# Editing a minibinder against an Hpt domain-containing protein

The target is an Hpt domain-containing protein from Hyphomicrobiales.

Target sequence: MDESKFAERIARIRARFAAKLADKIQQTDAALPHMAGDGSDAVEAVATAYRQFHDVCGIGATVGFEATGRLARNLDAILVGPFRDHRGLAADELVKLKEALESLRIGARTEMQSKDSNRELAN

Starting binder: MSRSERVAARYRRLLREFAAAPPGSPERARIRREIHRVIRRAGFPSDLRPLLLEAAEVLLDYLAQ

All structures and binding effects described here come from prediction, not from experiments at the bench.

## R3G + S4K

R3G + S4K leaves predicted binding about the same, so the starting design remains the template, the best design so far. Binder Arg3 only grazed target His54. Lys4 trades the serine's hydrogen bonds to target His54 and Asp55 for a salt bridge with Asp55, perhaps an even exchange.

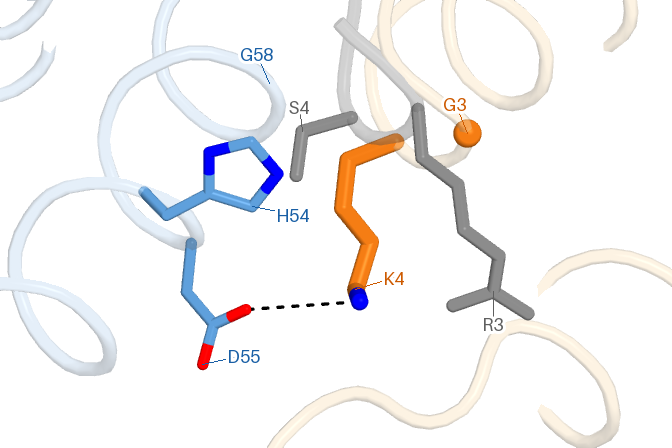
R3G + S4K near target His54 and Asp55, with old side chains gray, new ones orange and target residues blue. Throughout, dashed lines are the polar contacts of just the one model drawn; the text counts only contacts that most of the models share.

## F44Q + E54R

This mutant is predicted to bind worse and has no reliable docked position. In the template, binder Phe44 rests on target Asp55 and Ile59, while binder Glu54 pairs with target Arg16. Losing the ring or reversing the charge could each be responsible.

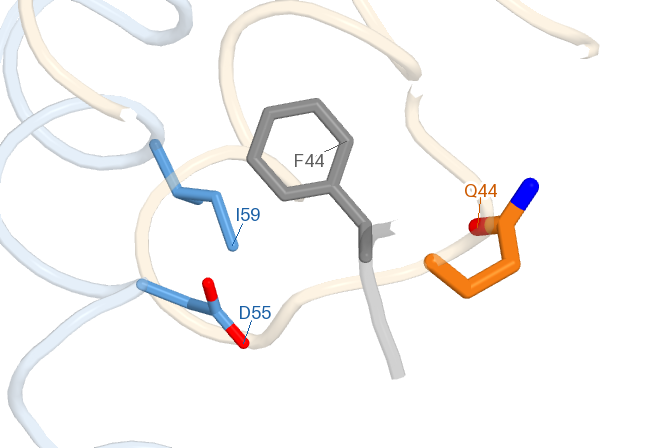
F44Q laid onto the template's pose, beside target Asp55 and Ile59.

## L48W

L48W is predicted to strengthen binding and becomes the template. In the binder's third helix, Leu48 lay against target Lys20, Lys24 and Ile59; tryptophan also reaches Phe17. The broad indole probably fills this hydrophobic patch, flanked by lysine stems, more completely. Binder Asp47 also gains a salt bridge to target Lys20.

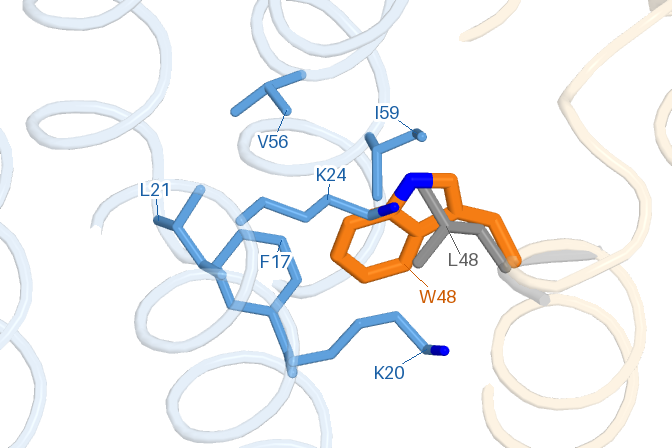
L48W among target Phe17, Lys20, Lys24 and Ile59.

## Y62F

Y62F makes no real difference to the prediction and is not kept. Near the binder's C-terminus, the ring stays on target Phe6 but loses Glu3, suggesting that the hydroxyl contributes little.

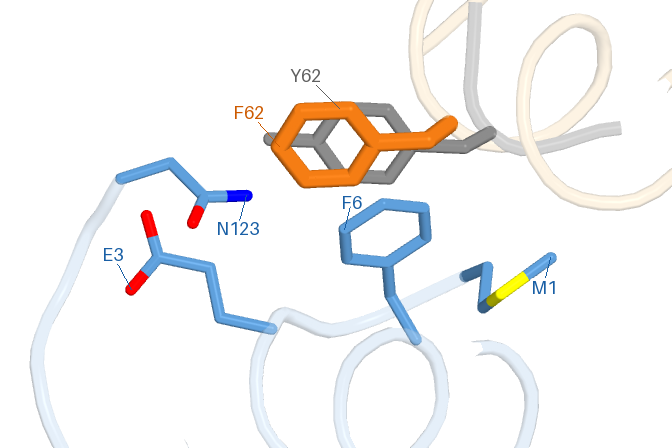
Y62F beside target Glu3 and Phe6.

## V58A + L59Q

The prediction is essentially level with the template, which stays. Binder Val58 touched target Phe6, Arg9, Ile10 and Ile13, whereas alanine retains only Arg9. Binder Gln59 merely brushes the target's Phe6, on which leucine rested. The contacts do not explain why losing this packing costs so little.

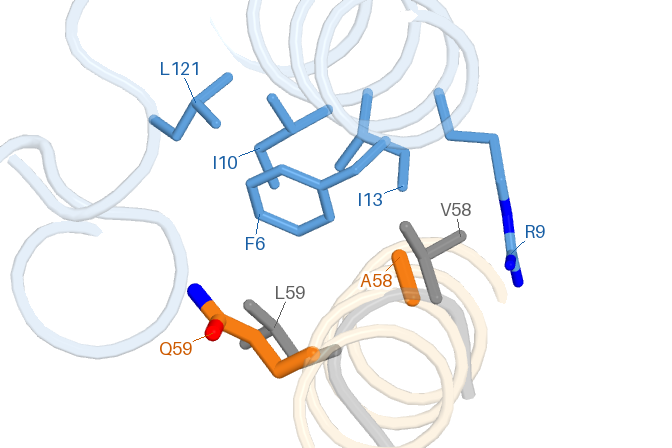
V58A + L59Q facing target Phe6, Arg9, Ile10 and Ile13.

## S2T + Y11F

This pair comes out ahead in the prediction and is carried forward. At the binder's N-terminus, Thr2 keeps the serine's contact with target His54 and adds Cys57, plausibly through its extra methyl. In the first helix, binder Phe11 sits on target Thr62 as tyrosine did. Either edit may supply the gain.

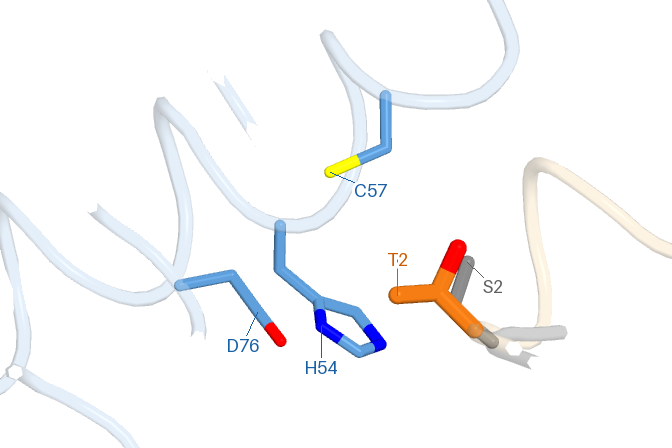
S2T near target His54 and Cys57.

## T2S + W48F

The mutant is predicted to bind far worse. Binder Ser2 only skims target His54 and Cys57. Binder Phe48 has the same neighbors as tryptophan, target Phe17, Lys20, Lys24 and Ile59, but its smaller ring may cover them less well. The two effects cannot be separated here.

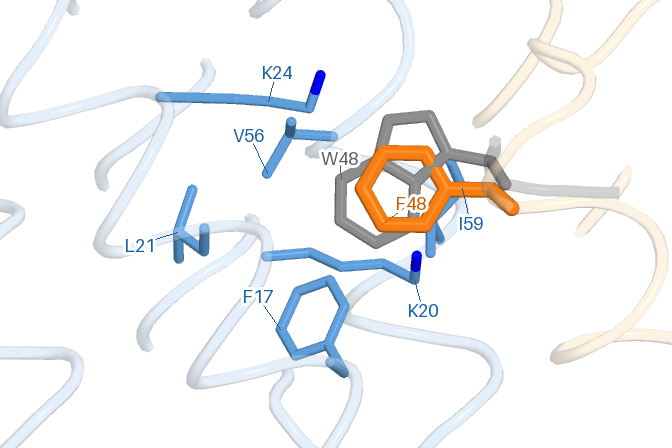
W48F among target Phe17, Lys20, Lys24 and Ile59.

## T2S + L52V

Here the prediction puts the mutant behind the template. Binder Ser2 again loosens from target His54 and Cys57, and the shorter binder Val52 keeps target Ile59 but loses Thr62. Both mutants that revert Thr2 suffer, which hints that its methyl matters, though neither tests it alone.

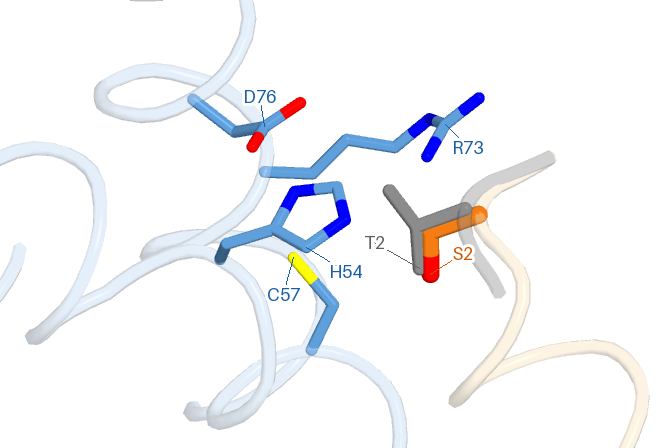
T2S near target His54 and Cys57.

## F11S

F11S is predicted to weaken binding. Serine makes no lasting contact where the binder's ring covered target Thr62. Tyrosine and phenylalanine both reach that residue, so the position seems to need bulk.

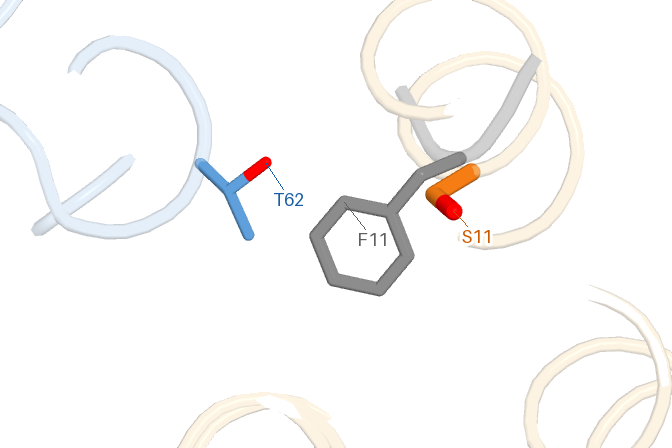
F11S opposite target Thr62.

## T2Y + R3Y

T2Y + R3Y comes out far behind in the prediction. Binder Tyr2 contacts target Arg51 and His54, leaving Cys57. Binder Tyr3 gives up the arginine's salt bridge to target Asp55 and lies across Gly58, Ile59 and Thr62. Binder Ser4 loses its backbone hydrogen bonds to target Asp55 and Gly58, so the rings probably dislodge the start of the first helix.

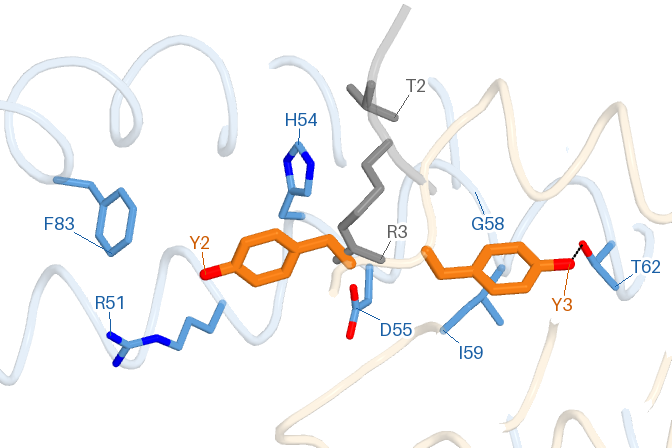
T2Y + R3Y near target Arg51, His54, Asp55 and Thr62, with the old binder laid onto the new pose.

## F44W + Y62I

This combination is predicted to bind worse. Binder Trp44 adds target Gly58 to its contacts with Asp55 and Ile59. Binder Ile62 keeps target Phe6 but loses Glu3, while binder Val58 and Leu59 slip off that same phenylalanine. Packing may be disturbed at either site.

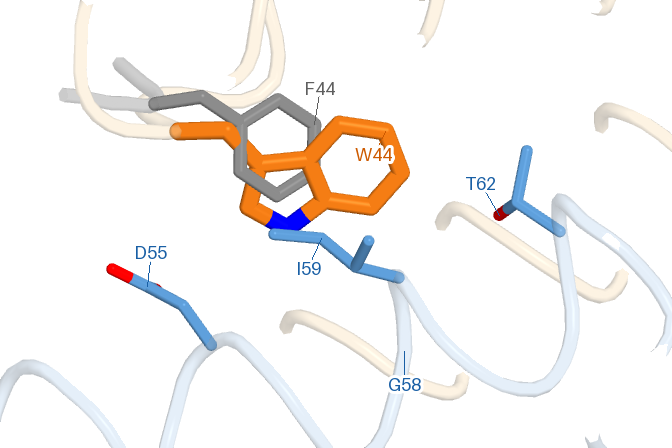
F44W beside target Asp55, Gly58 and Ile59.

## P50E + A55H

These edits are predicted to strengthen binding, and the mutant becomes the template. Binder His55 extends from the alanine's partner, target Ile13, to Val63, apparently filling spare room. Binder position 50 has no steady target contact either way, but replacing proline could stabilize the third helix, so the credit stays open. The gain comes despite binder Asp47 losing its salt bridge to target Lys24.

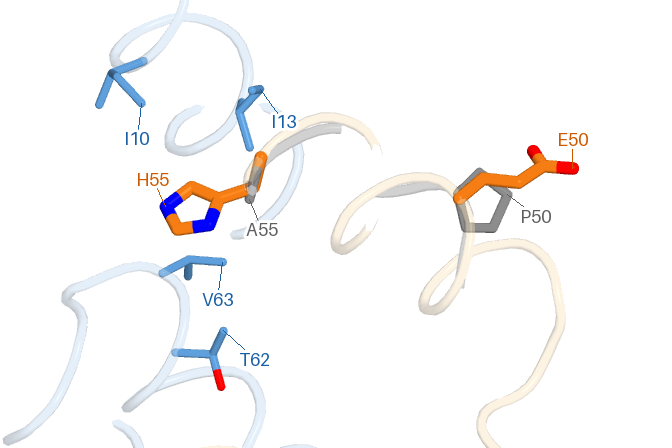
P50E + A55H with target Ile13 and Val63.

## H36R + L59Y

Predicted binding hardly moves, and neither edit is retained. Binder position 36, in the second helix, stays off the interface. Binder Tyr59 meets target Phe6 and Ile10 just as leucine does in the template, so the larger side chain seems to add nothing.

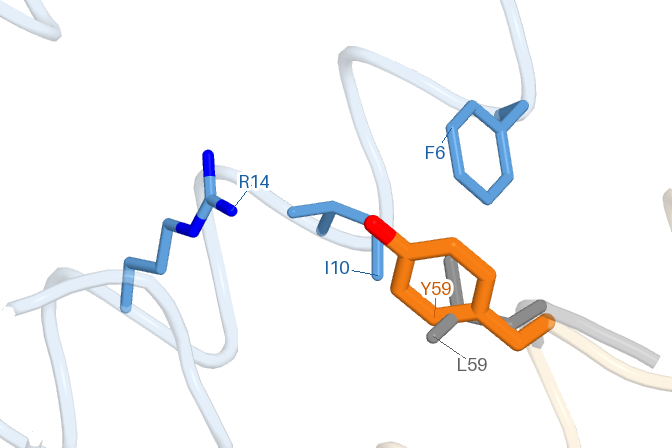
L59Y beside target Phe6 and Ile10.

## M1W + D61Y

The mutant ties with the template in the prediction and is set aside. Binder Met1 only glanced off target Arg73, and binder Asp61 off target Met1 and Arg9. Neither new ring finds a steady partner, as might be expected at the rim of an interface.

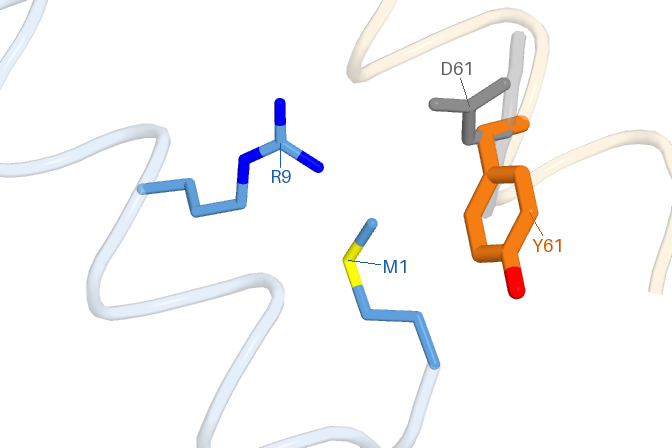
D61Y near target Met1 and Arg9.

## D61K + Y62L

Again predicted binding is about unchanged, and the template stands. Binder Lys61 reaches target Phe6 but brings positive charge near Arg9, which now pairs with binder Glu54. Binder Leu62 keeps target Phe6 and loses the hydrogen bond to Glu3. These gains and losses may cancel.

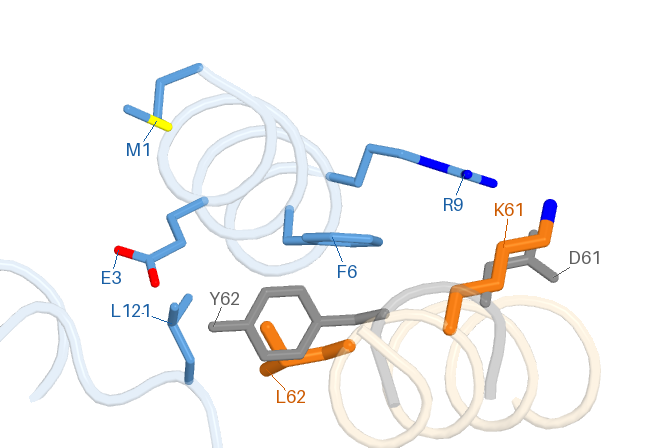
D61K + Y62L near target Glu3, Phe6 and Arg9.

## F44N

F44N is predicted to weaken binding sharply, leaving no trustworthy model of the complex. A small amide presumably cannot cover target Asp55 and Ile59 as the binder's ring does. This agrees with the earlier glutamine mutant, and this time the edit stands alone.

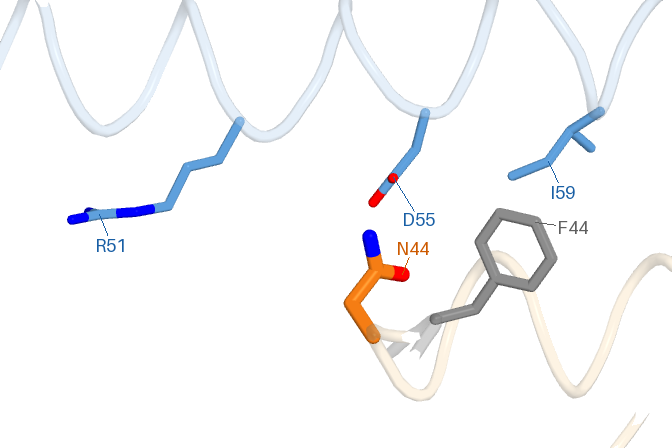
F44N laid onto the template's pose, near target Asp55 and Ile59.

## L52K

With L52K the binder is predicted to bind much worse, and its placement becomes uncertain. Binder Leu52 lies against target Ile59 and Thr62. Lysine would probably bury an unpaired charge in this largely nonpolar spot.

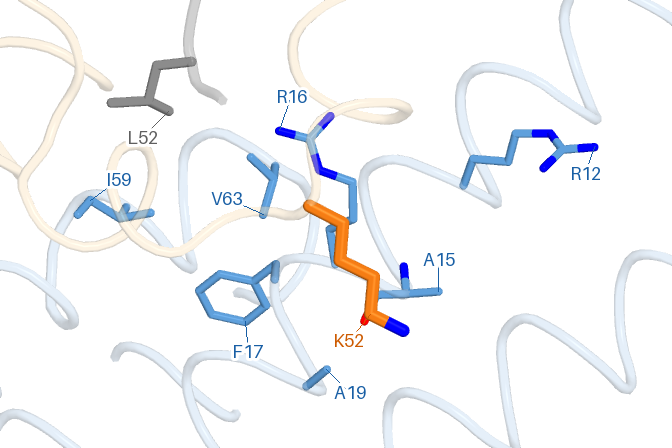
L52K laid onto the template's pose, with target Phe17, Ile59 and Val63.

## H55Q + L59H

This mutant falls behind in the prediction. Binder Gln55 still touches target Ile13 and Val63 and adds a hydrogen bond to the Thr62 backbone. Binder His59 keeps target Phe6 and Ile10, while binder Tyr62 loses its hydrogen bond to target Glu3. The contacts offer no clear cause, especially since polar glutamine was tolerated at position 59.

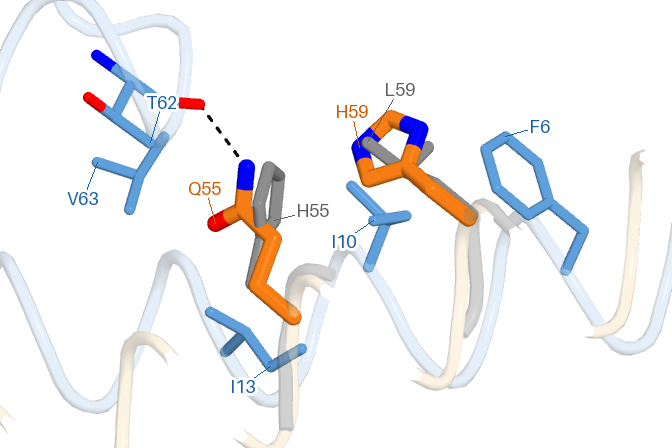
H55Q + L59H facing target Phe6, Ile10, Ile13 and Val63.

## P45R

P45R is predicted to bind worse. In the loop before the binder's third helix, Pro45 sat lightly against target Asp55. Arginine hydrogen-bonds to that residue through its backbone but places positive charge near target Lys24. Repulsion, a floppier loop or both may be responsible.

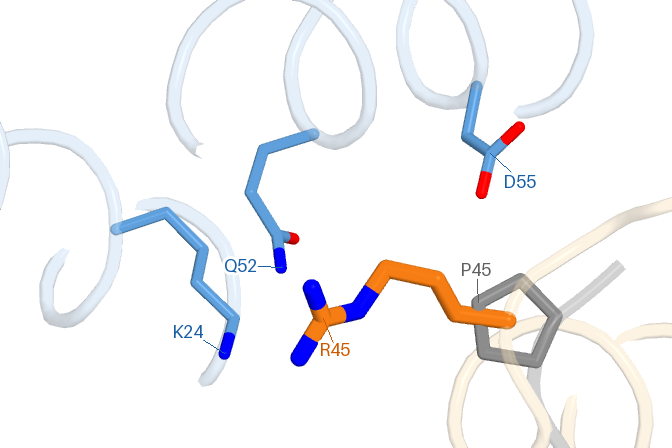
P45R near target Lys24 and Asp55.

## The final design

The best design is the P50E + A55H mutant, which also carries L48W and S2T + Y11F. It is predicted to bind far better than the starting binder, with a confidently modelled interface.

Final binder: MTRSERVAARFRRLLREFAAAPPGSPERARIRREIHRVIRRAGFPSDWRELLLEHAEVLLDYLAQ

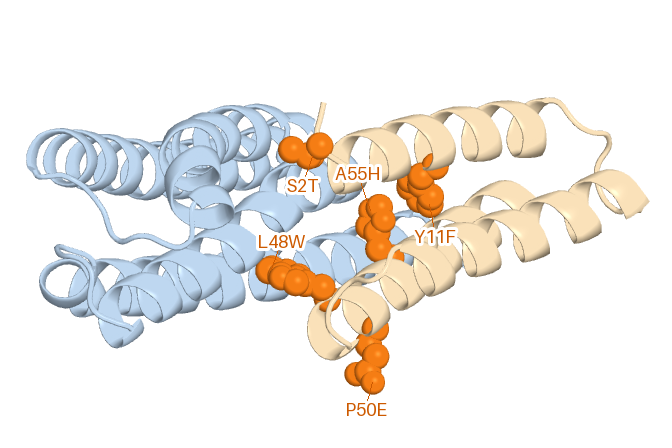
The final complex, with the target pale blue, the binder pale orange and side chains that differ from the start as orange spheres.

## What this target wants from a binder

The predictions favor a hydrophobic center around target Ile59 and Thr62, supplied by binder Phe44, Leu52 and an aromatic ring at position 11. Beside it they favor tryptophan at binder position 48, reaching target Phe17 between Lys20 and Lys24.

Binder Thr2 against target His54 and Cys57, and binder His55 spanning target Ile13 and Val63, also look favorable, though both arrived with another edit. The final model further includes binder Leu51 on target Ile13 and Phe17, and salt bridges from binder Glu5, Asp47 and Glu54 to target Arg73, Lys20 and Arg16, respectively. None of these was tested alone.

The predictions disfavor small polar residues at binder positions 11 and 44, lysine at 52, arginine at 45 near target Lys24, and paired bulky rings at 2 and 3. Binder positions 58, 59, 61 and 62, around target Phe6, are more forgiving, but no mutant changing them improves predicted binding.